A binder for the exposed β-sheet of Bacillales holo-[acyl-carrier-protein] synthase faces a mixed chemical problem. Hydrophobic side chains lie among charged groups and polar loops, and any polar atom stripped of water needs a new partner.

The target sequence is MIKGIGIDIVELNRMKDLLQRQKKIINRVLTPLEKDHFEALSEKRRIEFLAGRFAAKEAFSKAFGTGIGQNLSFLDIEIQKDEKGKPFIIKPFSEGVHLSISHSEQYAIAQVVIEKREEII

The starting design, a helical minibinder of 79 residues, is SAEEEFRELKRRTDELLEGLAERLRNNGVSLERQKAALAKGSLLIESIVEKAKGKSVDETVDLIANAFNKVAESVIASQ

A model of the two together, with the target as the first chain:
């Protein structure tokens, strides 16, 4: 049973402009491990990465039902890649959480589906 | 403003996606088929929004809503 769903859409040009004006956005959105990955990327790939992670974290917060705020910050959410290179949410929890991230020329789009967690019998 | 319009587009897209999920659940669609339909919905949003240059928020939302209705009808009819 699906407990919650969220989507977010982020304009790549707006993220590019924000990053150029306020580099501290990196520290507000990305965990230390995500920042390490970000810093290894080319400039173009950095914009896509940051926009994708921003969208994914917003989508998770909507699916979780809290939004980003005092109860759930961007830094409470961490995304890693599995052995096939597919992104997934490892924090705050991964069980029953399904993430997709994609981008076009203009946008990054993320969807999160959270399944109802059943008690293990 | 363009910023306000984009914020409105995101809000209405949220509502459409939640509505699709609710409709599939209420019609007894299996969890795996719900997830597949929602993933298809995300791809449709991406395509429609990317091609929406020059369209109003209302026009873009209508395209998404129509696409979601077709997805829901197809999934429900095939169970």
């Amino acid at each position: 049973m699906i407990k919650g769903i969220g989507i977010d859409i982020v304009e790549l040009n707006r993220m590019k402009d924000l990053l150029q004006r306020q580099k501290k956005i990196i520290n507000r959105v990305l965990t230390p491990l995500e920042k390490d990955h970000f810093e290894a990327l080319s400039e173009k790939r950095r914009i896509e990465f940051l926009a994708g992670r921003f969208a994914a974290k917003e989508a998770f917060s909507k699916a979780f039902g809290t939004g980003i705020g005092q109860n759930l910050s961007f830094l409470d959410i961490e995304i890693q890649k599995d052995e096939k290179g597919k992104p997934f949410i490892i924090k705050p929890f991964s069980e029953g959480v399904h993430l997709s991230i994609s981008h076009s020329e203009q946008y990054a789009i993320a969807q999160v589906v959270i399944e109802k967690r059943e008690e293990i019998i | 403003s363009a910023e306000e319009e984009f914020r409105e587009l995101k809000r209405r897209t949220d509502e459409l996606l939640e509505g699709l999920a609710e409709r599939l659940r209420n019609n007894g669609v299996s969890l795996e088929r719900q997830k597949a339909a929602l993933a298809k919905g995300s791809l449709l949003i991406e395509s429609i929004v990317e091609k929406a240059k020059g369209k109003s928020v209302d026009e873009t939302v209508d395209l998404i809503a129509n696409a979601f209705n077709k997805v829901a009808e197809s999934v429900i009819a095939s169970q």

All structures here are predicted, and the binding outcomes are computed from their interfaces, not measured.

Trial 1, p.Phe6Asn + p.Ser42Gln, gives a far poorer predicted binder than the start. Originally, Phe6 on binder helix 1 rests against target Ile9, Glu11 and Tyr107, while Ser42 on helix 2 meets target Gln111. The variant cannot be placed reliably, and neither mutation can be blamed alone.

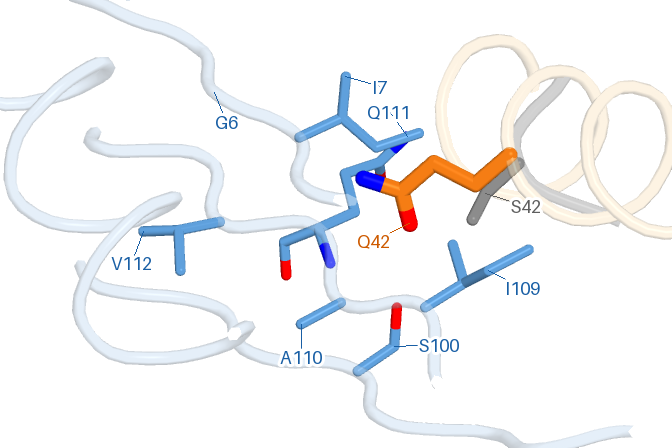
p.Ser42Gln is overlaid on the earlier pose near target Ser100 and Gln111, with the old side chain gray, the new orange and the target blue. Only one of the repeated predictions is pictured each time, with dashes for its possible hydrogen bonds; a bond that most other predictions lack is treated as absent in the text.

Trial 2, p.Leu31Phe + p.Lys35Met + p.Glu50His, comes out far behind in the prediction. Binder Phe31 keeps the leucine's partners, but Met35 gives up the salt bridge to target Glu115. Binder His50 only grazes target Ser104 and Gln106, loop residues that glutamate hydrogen-bonds. Either polar loss may contribute.

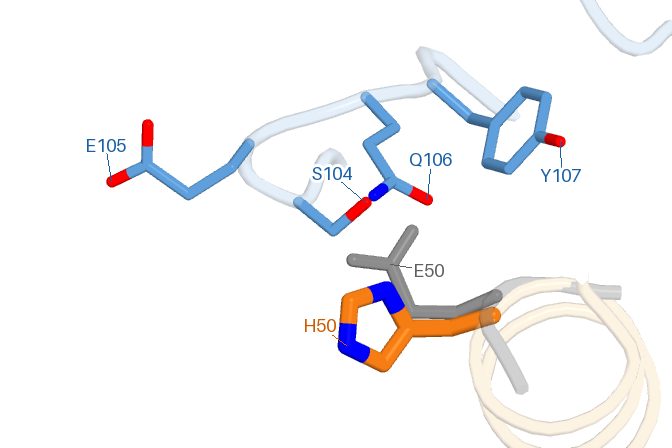
p.Glu50His is shown beside the target segment from Ser104 to Tyr107.

In trial 3, p.Phe6Glu is predicted to destabilize the complex greatly. The glutamate pairs with target Arg14 but abandons Ile9, Glu11 and Tyr107. This single mutation suggests that a salt bridge cannot repay the loss of a ring covering nonpolar surface.

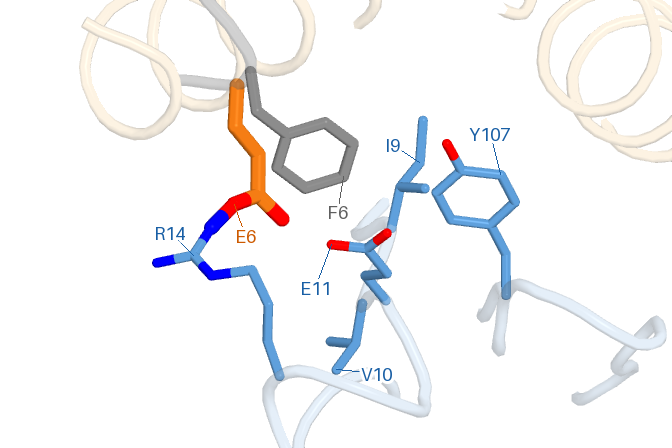
p.Phe6Glu appears with target Ile9, Glu11, Arg14 and Tyr107.

Trial 4, p.Ile45Val + p.Glu50Thr, gives a better predicted binder and replaces the start as the working design. Binder Val45 settles against target Ile7 and Ile9, which the larger isoleucine hardly reaches, and binder Thr13 also meets Ile7. Binder Thr50 keeps a hydrogen bond to target Ser104 but releases Gln106, and binder Glu46 loses its bond to target Ser102. Closer hydrophobic seating may outweigh these losses.

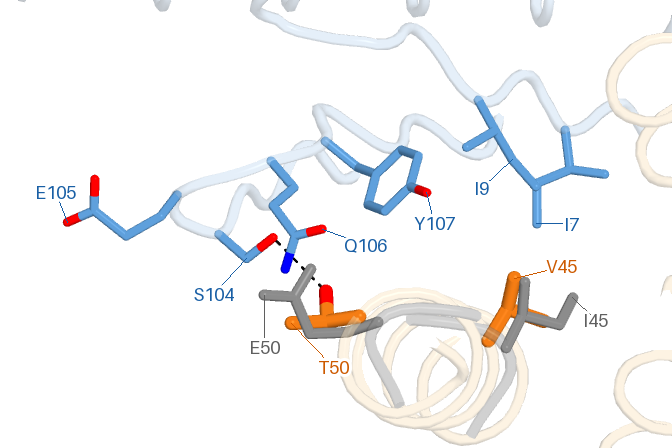
p.Ile45Val + p.Glu50Thr is drawn with target Ile7, Ile9, Ser104 and Gln106.

With p.Lys35Gln in trial 5, the modelled interface deteriorates sharply. Glutamine retains contact with target His98 and trades the Glu115 salt bridge for a neutral hydrogen bond, while binder Thr50 loses packing against target Ser104. These modest changes do not fully explain so large a drop.

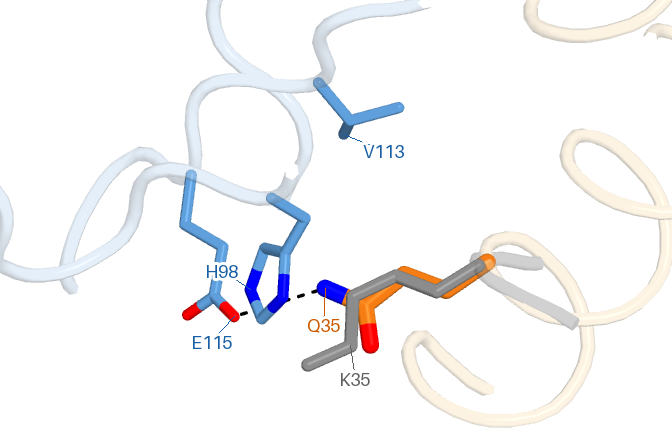
p.Lys35Gln is shown near target His98, Val113 and Glu115.

Trial 6, p.Asp14Gln, is predicted to stabilize the complex and is carried forward. Aspartate forms a salt bridge with target Lys62; glutamine still touches that lysine but hydrogen-bonds to the backbone of target Ile5 and Ile7. Binder Leu17 also gains target Gln111. The longer side chain, whose amide both donates and accepts hydrogen bonds, probably suits an exposed strand backbone.

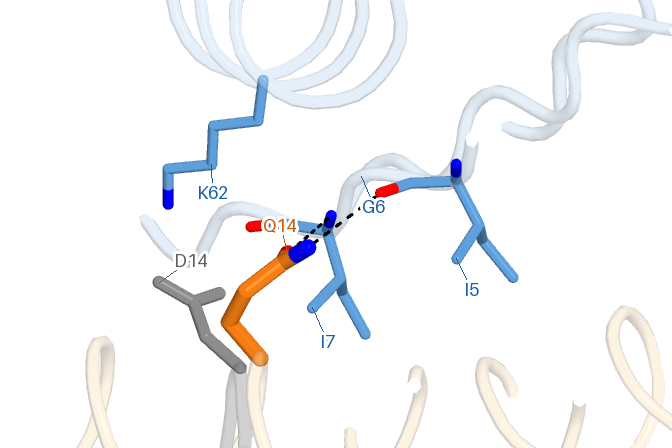
p.Asp14Gln appears beside target Ile5, Ile7 and Lys62.

Trial 7, p.Glu3Thr + p.Glu46Met, leaves the prediction about level and is not kept. Binder Met46 adds target Tyr107 and Ala108 to the glutamate's partners, His103 and Ile109. Binder Thr3 replaces the salt bridge to target Arg14 with a hydrogen bond. The effects may cancel, or both may be small.

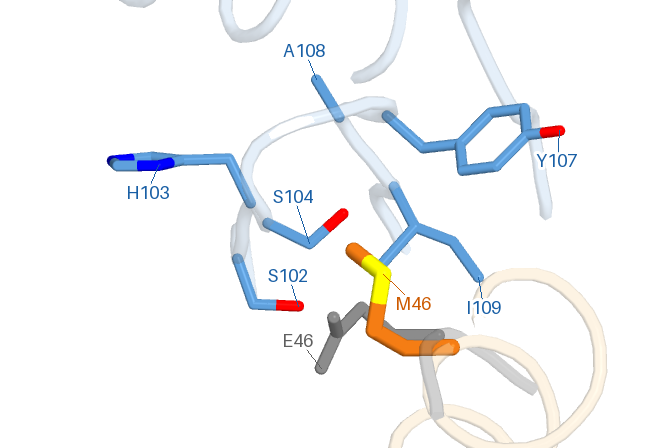
p.Glu46Met is drawn among target His103, Tyr107, Ala108 and Ile109.

In trial 8, p.Lys10Arg + p.Gln14Ile + p.Glu46Thr yields a much poorer predicted binder. No dependable pose emerges, so the new contacts are unknown. Isoleucine cannot reproduce the side-chain hydrogen bonds of binder Gln14, and β-branched isoleucine and threonine are less favorable in helices, but these are only possible causes.

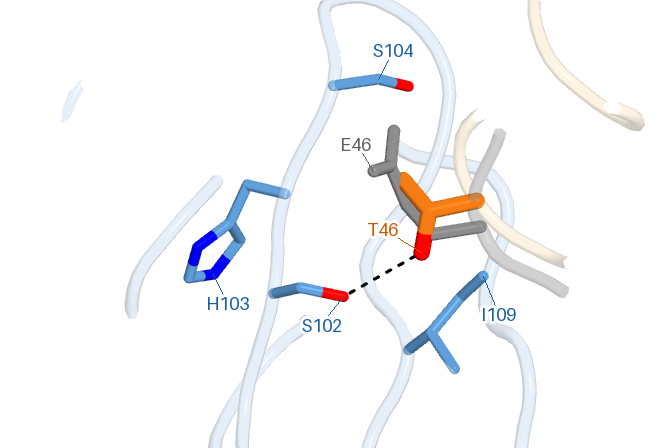
p.Glu46Thr is shown with target Ser102, His103, Ser104 and Ile109.

Trial 9, p.Glu3Leu + p.Thr13Glu + p.Leu38Ile, falls far behind in the prediction. The binder docks differently: its Leu3 lies against target Arg28, Val29, Phe54 and Phe74, and its Glu13 takes over the pairing with target Arg14. Binder Ile38 loses the leucine's hold on target Ile5 and Gln111. Relocating a charge and exposing a hydrophobe may encourage this rearrangement.

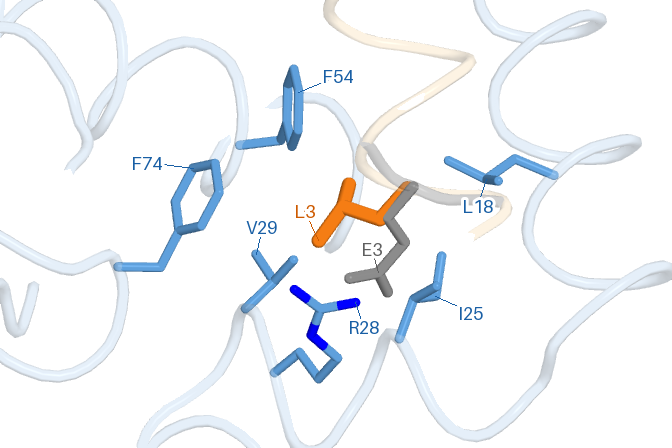
p.Glu3Leu appears near target Arg28, Val29, Phe54 and Phe74, with the old binder overlaid on the new pose.

In trial 10, p.Phe6Trp + p.Lys10Leu is predicted to destabilize the complex severely. Both new residues touch target Ile9, but tryptophan misses target Glu11 and leucine cannot pair with target Asp8. Binder Thr50 also loses its hydrogen bond to target Ser104. Extra hydrophobic bulk apparently does not replace matched shape and charge.

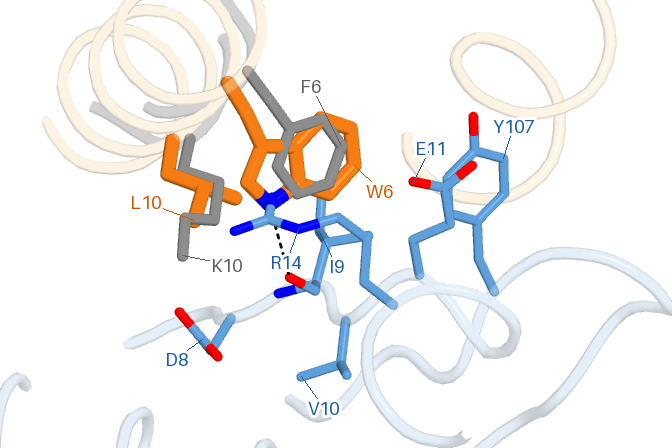
p.Phe6Trp + p.Lys10Leu is drawn with target Asp8, Ile9, Glu11 and Tyr107.

Trial 11 introduces p.Glu3Trp + p.Leu17Val + p.Gln34Tyr, and the modelled interface deteriorates greatly. Binder Tyr34 gains packing against target Ile2, but the shorter Val17 no longer reaches target Gln111. Salt bridges from binder positions 3 and 35 to target Arg14 and Glu115 also disappear, so the cause may be spread across the interface.

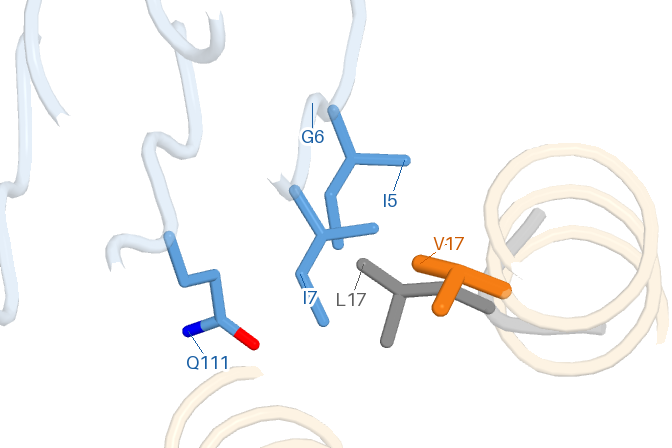
p.Leu17Val is shown beside target Ile5, Ile7 and Gln111.

Trial 12, p.Phe6His + p.Leu38Met + p.Leu43Ala, is a comparable predicted binder, and the working design stays. Binder His6 leaves target Tyr107 but still covers Ile9 and Glu11, adding a hydrogen bond to the Ile9 backbone. Binder Met38 keeps target Ile5 and adds Val113, while binder Leu43 has little contact to lose. A compact ring seems tolerable at position 6, at least in this combination.

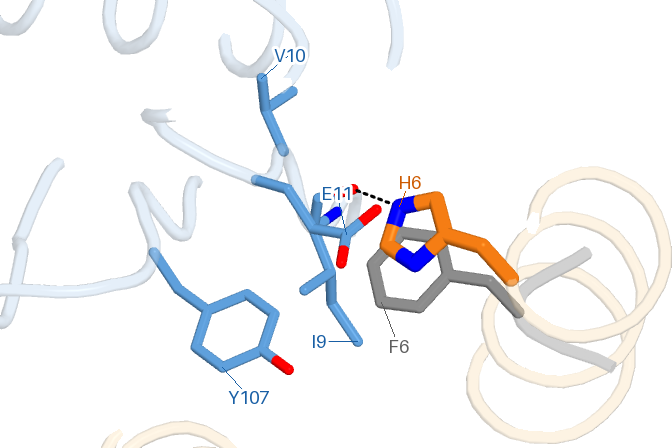
p.Phe6His appears with target Ile9, Glu11 and Tyr107.

In trial 13, p.Lys35Ser + p.Glu46Met + p.Val49Met comes out behind in the prediction. The methionines broaden their contacts, reaching target Ser102 and Ser104 from position 46 and target Ile9 from position 49. However, binder Ser35 holds neither target His98 nor Glu115, and binder Glu3 parts from target Arg14. These losses plausibly exceed the packing gain.

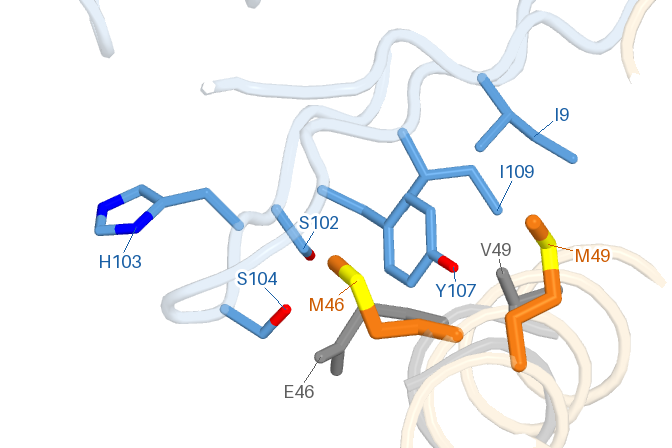
p.Glu46Met + p.Val49Met is drawn with target Ile9, Ser102, Ser104 and Tyr107.

Trial 14, p.Phe6Arg + p.Val45Met, produces a poorer predicted binder. Binder Arg6 forms a salt bridge with target Glu11, but leaves Ile9 and Tyr107 and approaches the positive Arg14. Binder Met45 retains the valine's partners. As in trial 3, a charge seems a poor substitute for the ring, although here it is not tested alone.

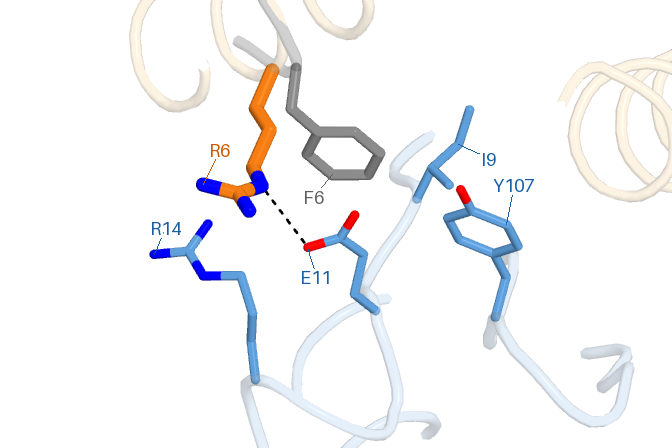
p.Phe6Arg is shown among target Ile9, Glu11, Arg14 and Tyr107.

With p.Lys35Ile + p.Glu46Leu + p.Thr50Glu in trial 15, the modelled interface improves, and all three mutations enter the working design. Binder Leu46 extends beyond target His103 and Ile109 to Ser102, Ser104 and Tyr107; leucine is probably cheaper to bury here than a carboxylate. The restored binder Glu50 hydrogen-bonds to target Ser104 and the backbone of Glu105 and Gln106, despite the nearby negative charge of Glu105. Binder Ile35 leans on target His98 without a salt bridge to Glu115, so that bridge is dispensable in this combination.

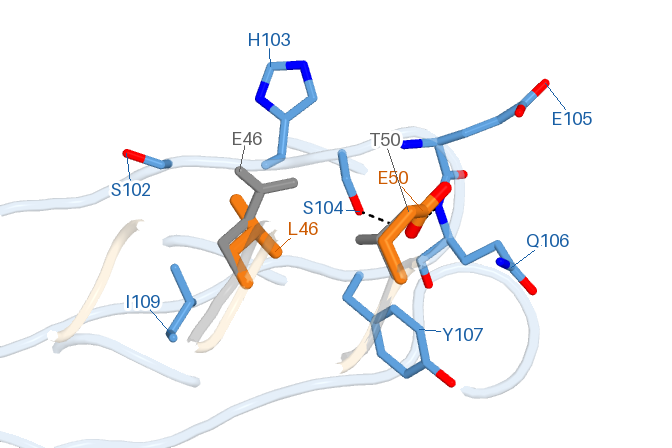
p.Glu46Leu + p.Thr50Glu appears along target Ser102 to Tyr107 and beside Ile109.

Trial 16, p.Phe6Asp + p.Lys10Tyr + p.Glu50Leu, is predicted to destabilize the complex strongly. Binder Asp6 finds no lasting partner, and Tyr10 keeps target Ile9 but forfeits the salt bridge to Asp8. Binder Leu50 touches target Gln106 and Tyr107 without hydrogen-bonding to the loop. The losses in packing, charge pairing and hydrogen bonding may add up.

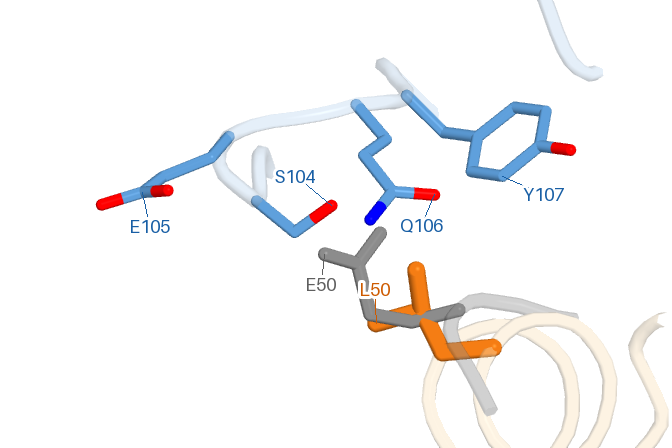
p.Glu50Leu is drawn beside target Ser104, Gln106 and Tyr107.

In trial 17, p.Gln14Arg + p.Leu31Glu comes out roughly even in the prediction and is not adopted. Binder Arg14 bonds to the backbone of target Ile5 and Lys62 instead of Ile5 and Ile7. Binder Glu31 gains hydrogen bonds to the backbone of target Met1 and Ile2 but sits near the like-charged Glu115. Repulsion may offset the new bonds.

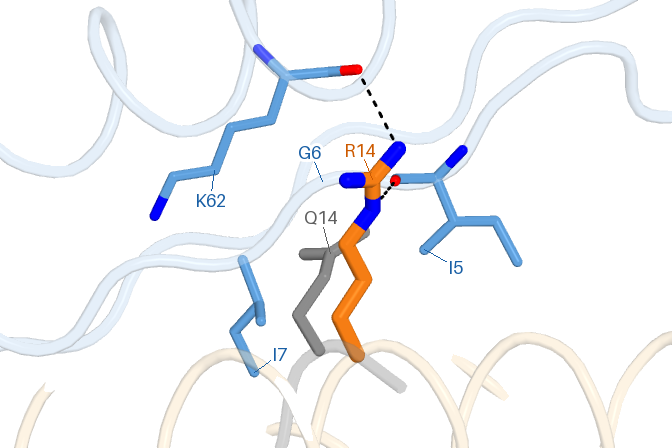
p.Gln14Arg is shown with target Ile5, Ile7 and Lys62.

Trial 18, p.Glu3Trp + p.Gln14Met + p.Glu50Tyr, is a poorer predicted binder. Binder position 3 only brushes target Arg14 before and after. Binder Met14 lies against target Gly6 and Lys62, and binder Tyr50 against target Gln106, but both give up hydrogen bonds to the target backbone, which likely accounts for the decline.

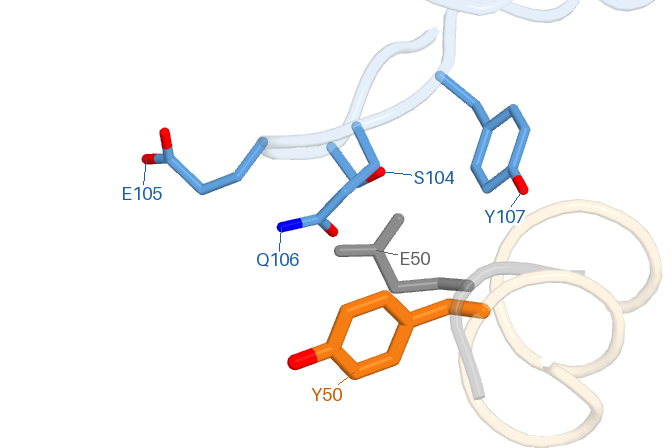
p.Glu50Tyr appears near target Ser104, Glu105 and Gln106.

The best design overall is that of trial 15, a far better predicted binder than the start, from which it differs by p.Asp14Gln + p.Lys35Ile + p.Ile45Val + p.Glu46Leu.

Its sequence is SAEEEFRELKRRTQELLEGLAERLRNNGVSLERQIAALAKGSLLVLSIVEKAKGKSVDETVDLIANAFNKVAESVIASQ

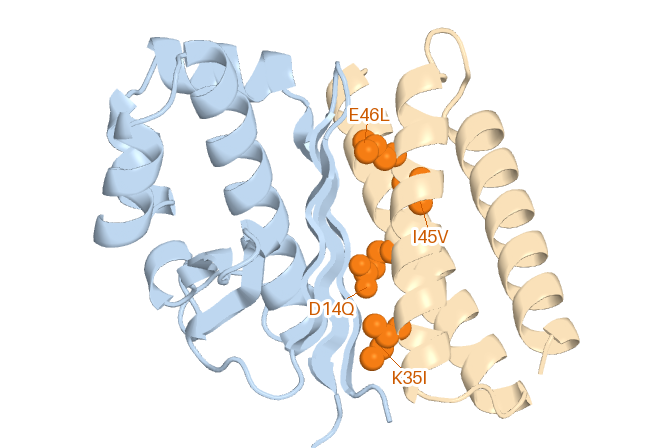
The final complex shows the target in pale blue and the binder in pale orange, with side chains that differ from the start as orange spheres.

On binder helix 1, the predictions favor a compact ring at position 6 over target Ile9, lysine at 10 opposite target Asp8, and a long polar side chain at 14, such as glutamine, that bonds to the strand backbone. Binder Leu17 and, from helix 2, Leu31 and Leu38 cover the target's hydrophobic N-terminal stretch.

Elsewhere on helix 2, the favored combination has valine at 45 and leucine at 46 over target Ile109, a hydrogen-bonding residue at 50 for the target's Ser104 loop, and isoleucine at 35 against target His98. These preferences come from grouped mutations, and contact with His98 alone is insufficient, as glutamine at 35 shows. The predictions disfavor charged residues at binder position 6, and variants that trade the polar interactions of positions 10, 14 or 50 for packing alone.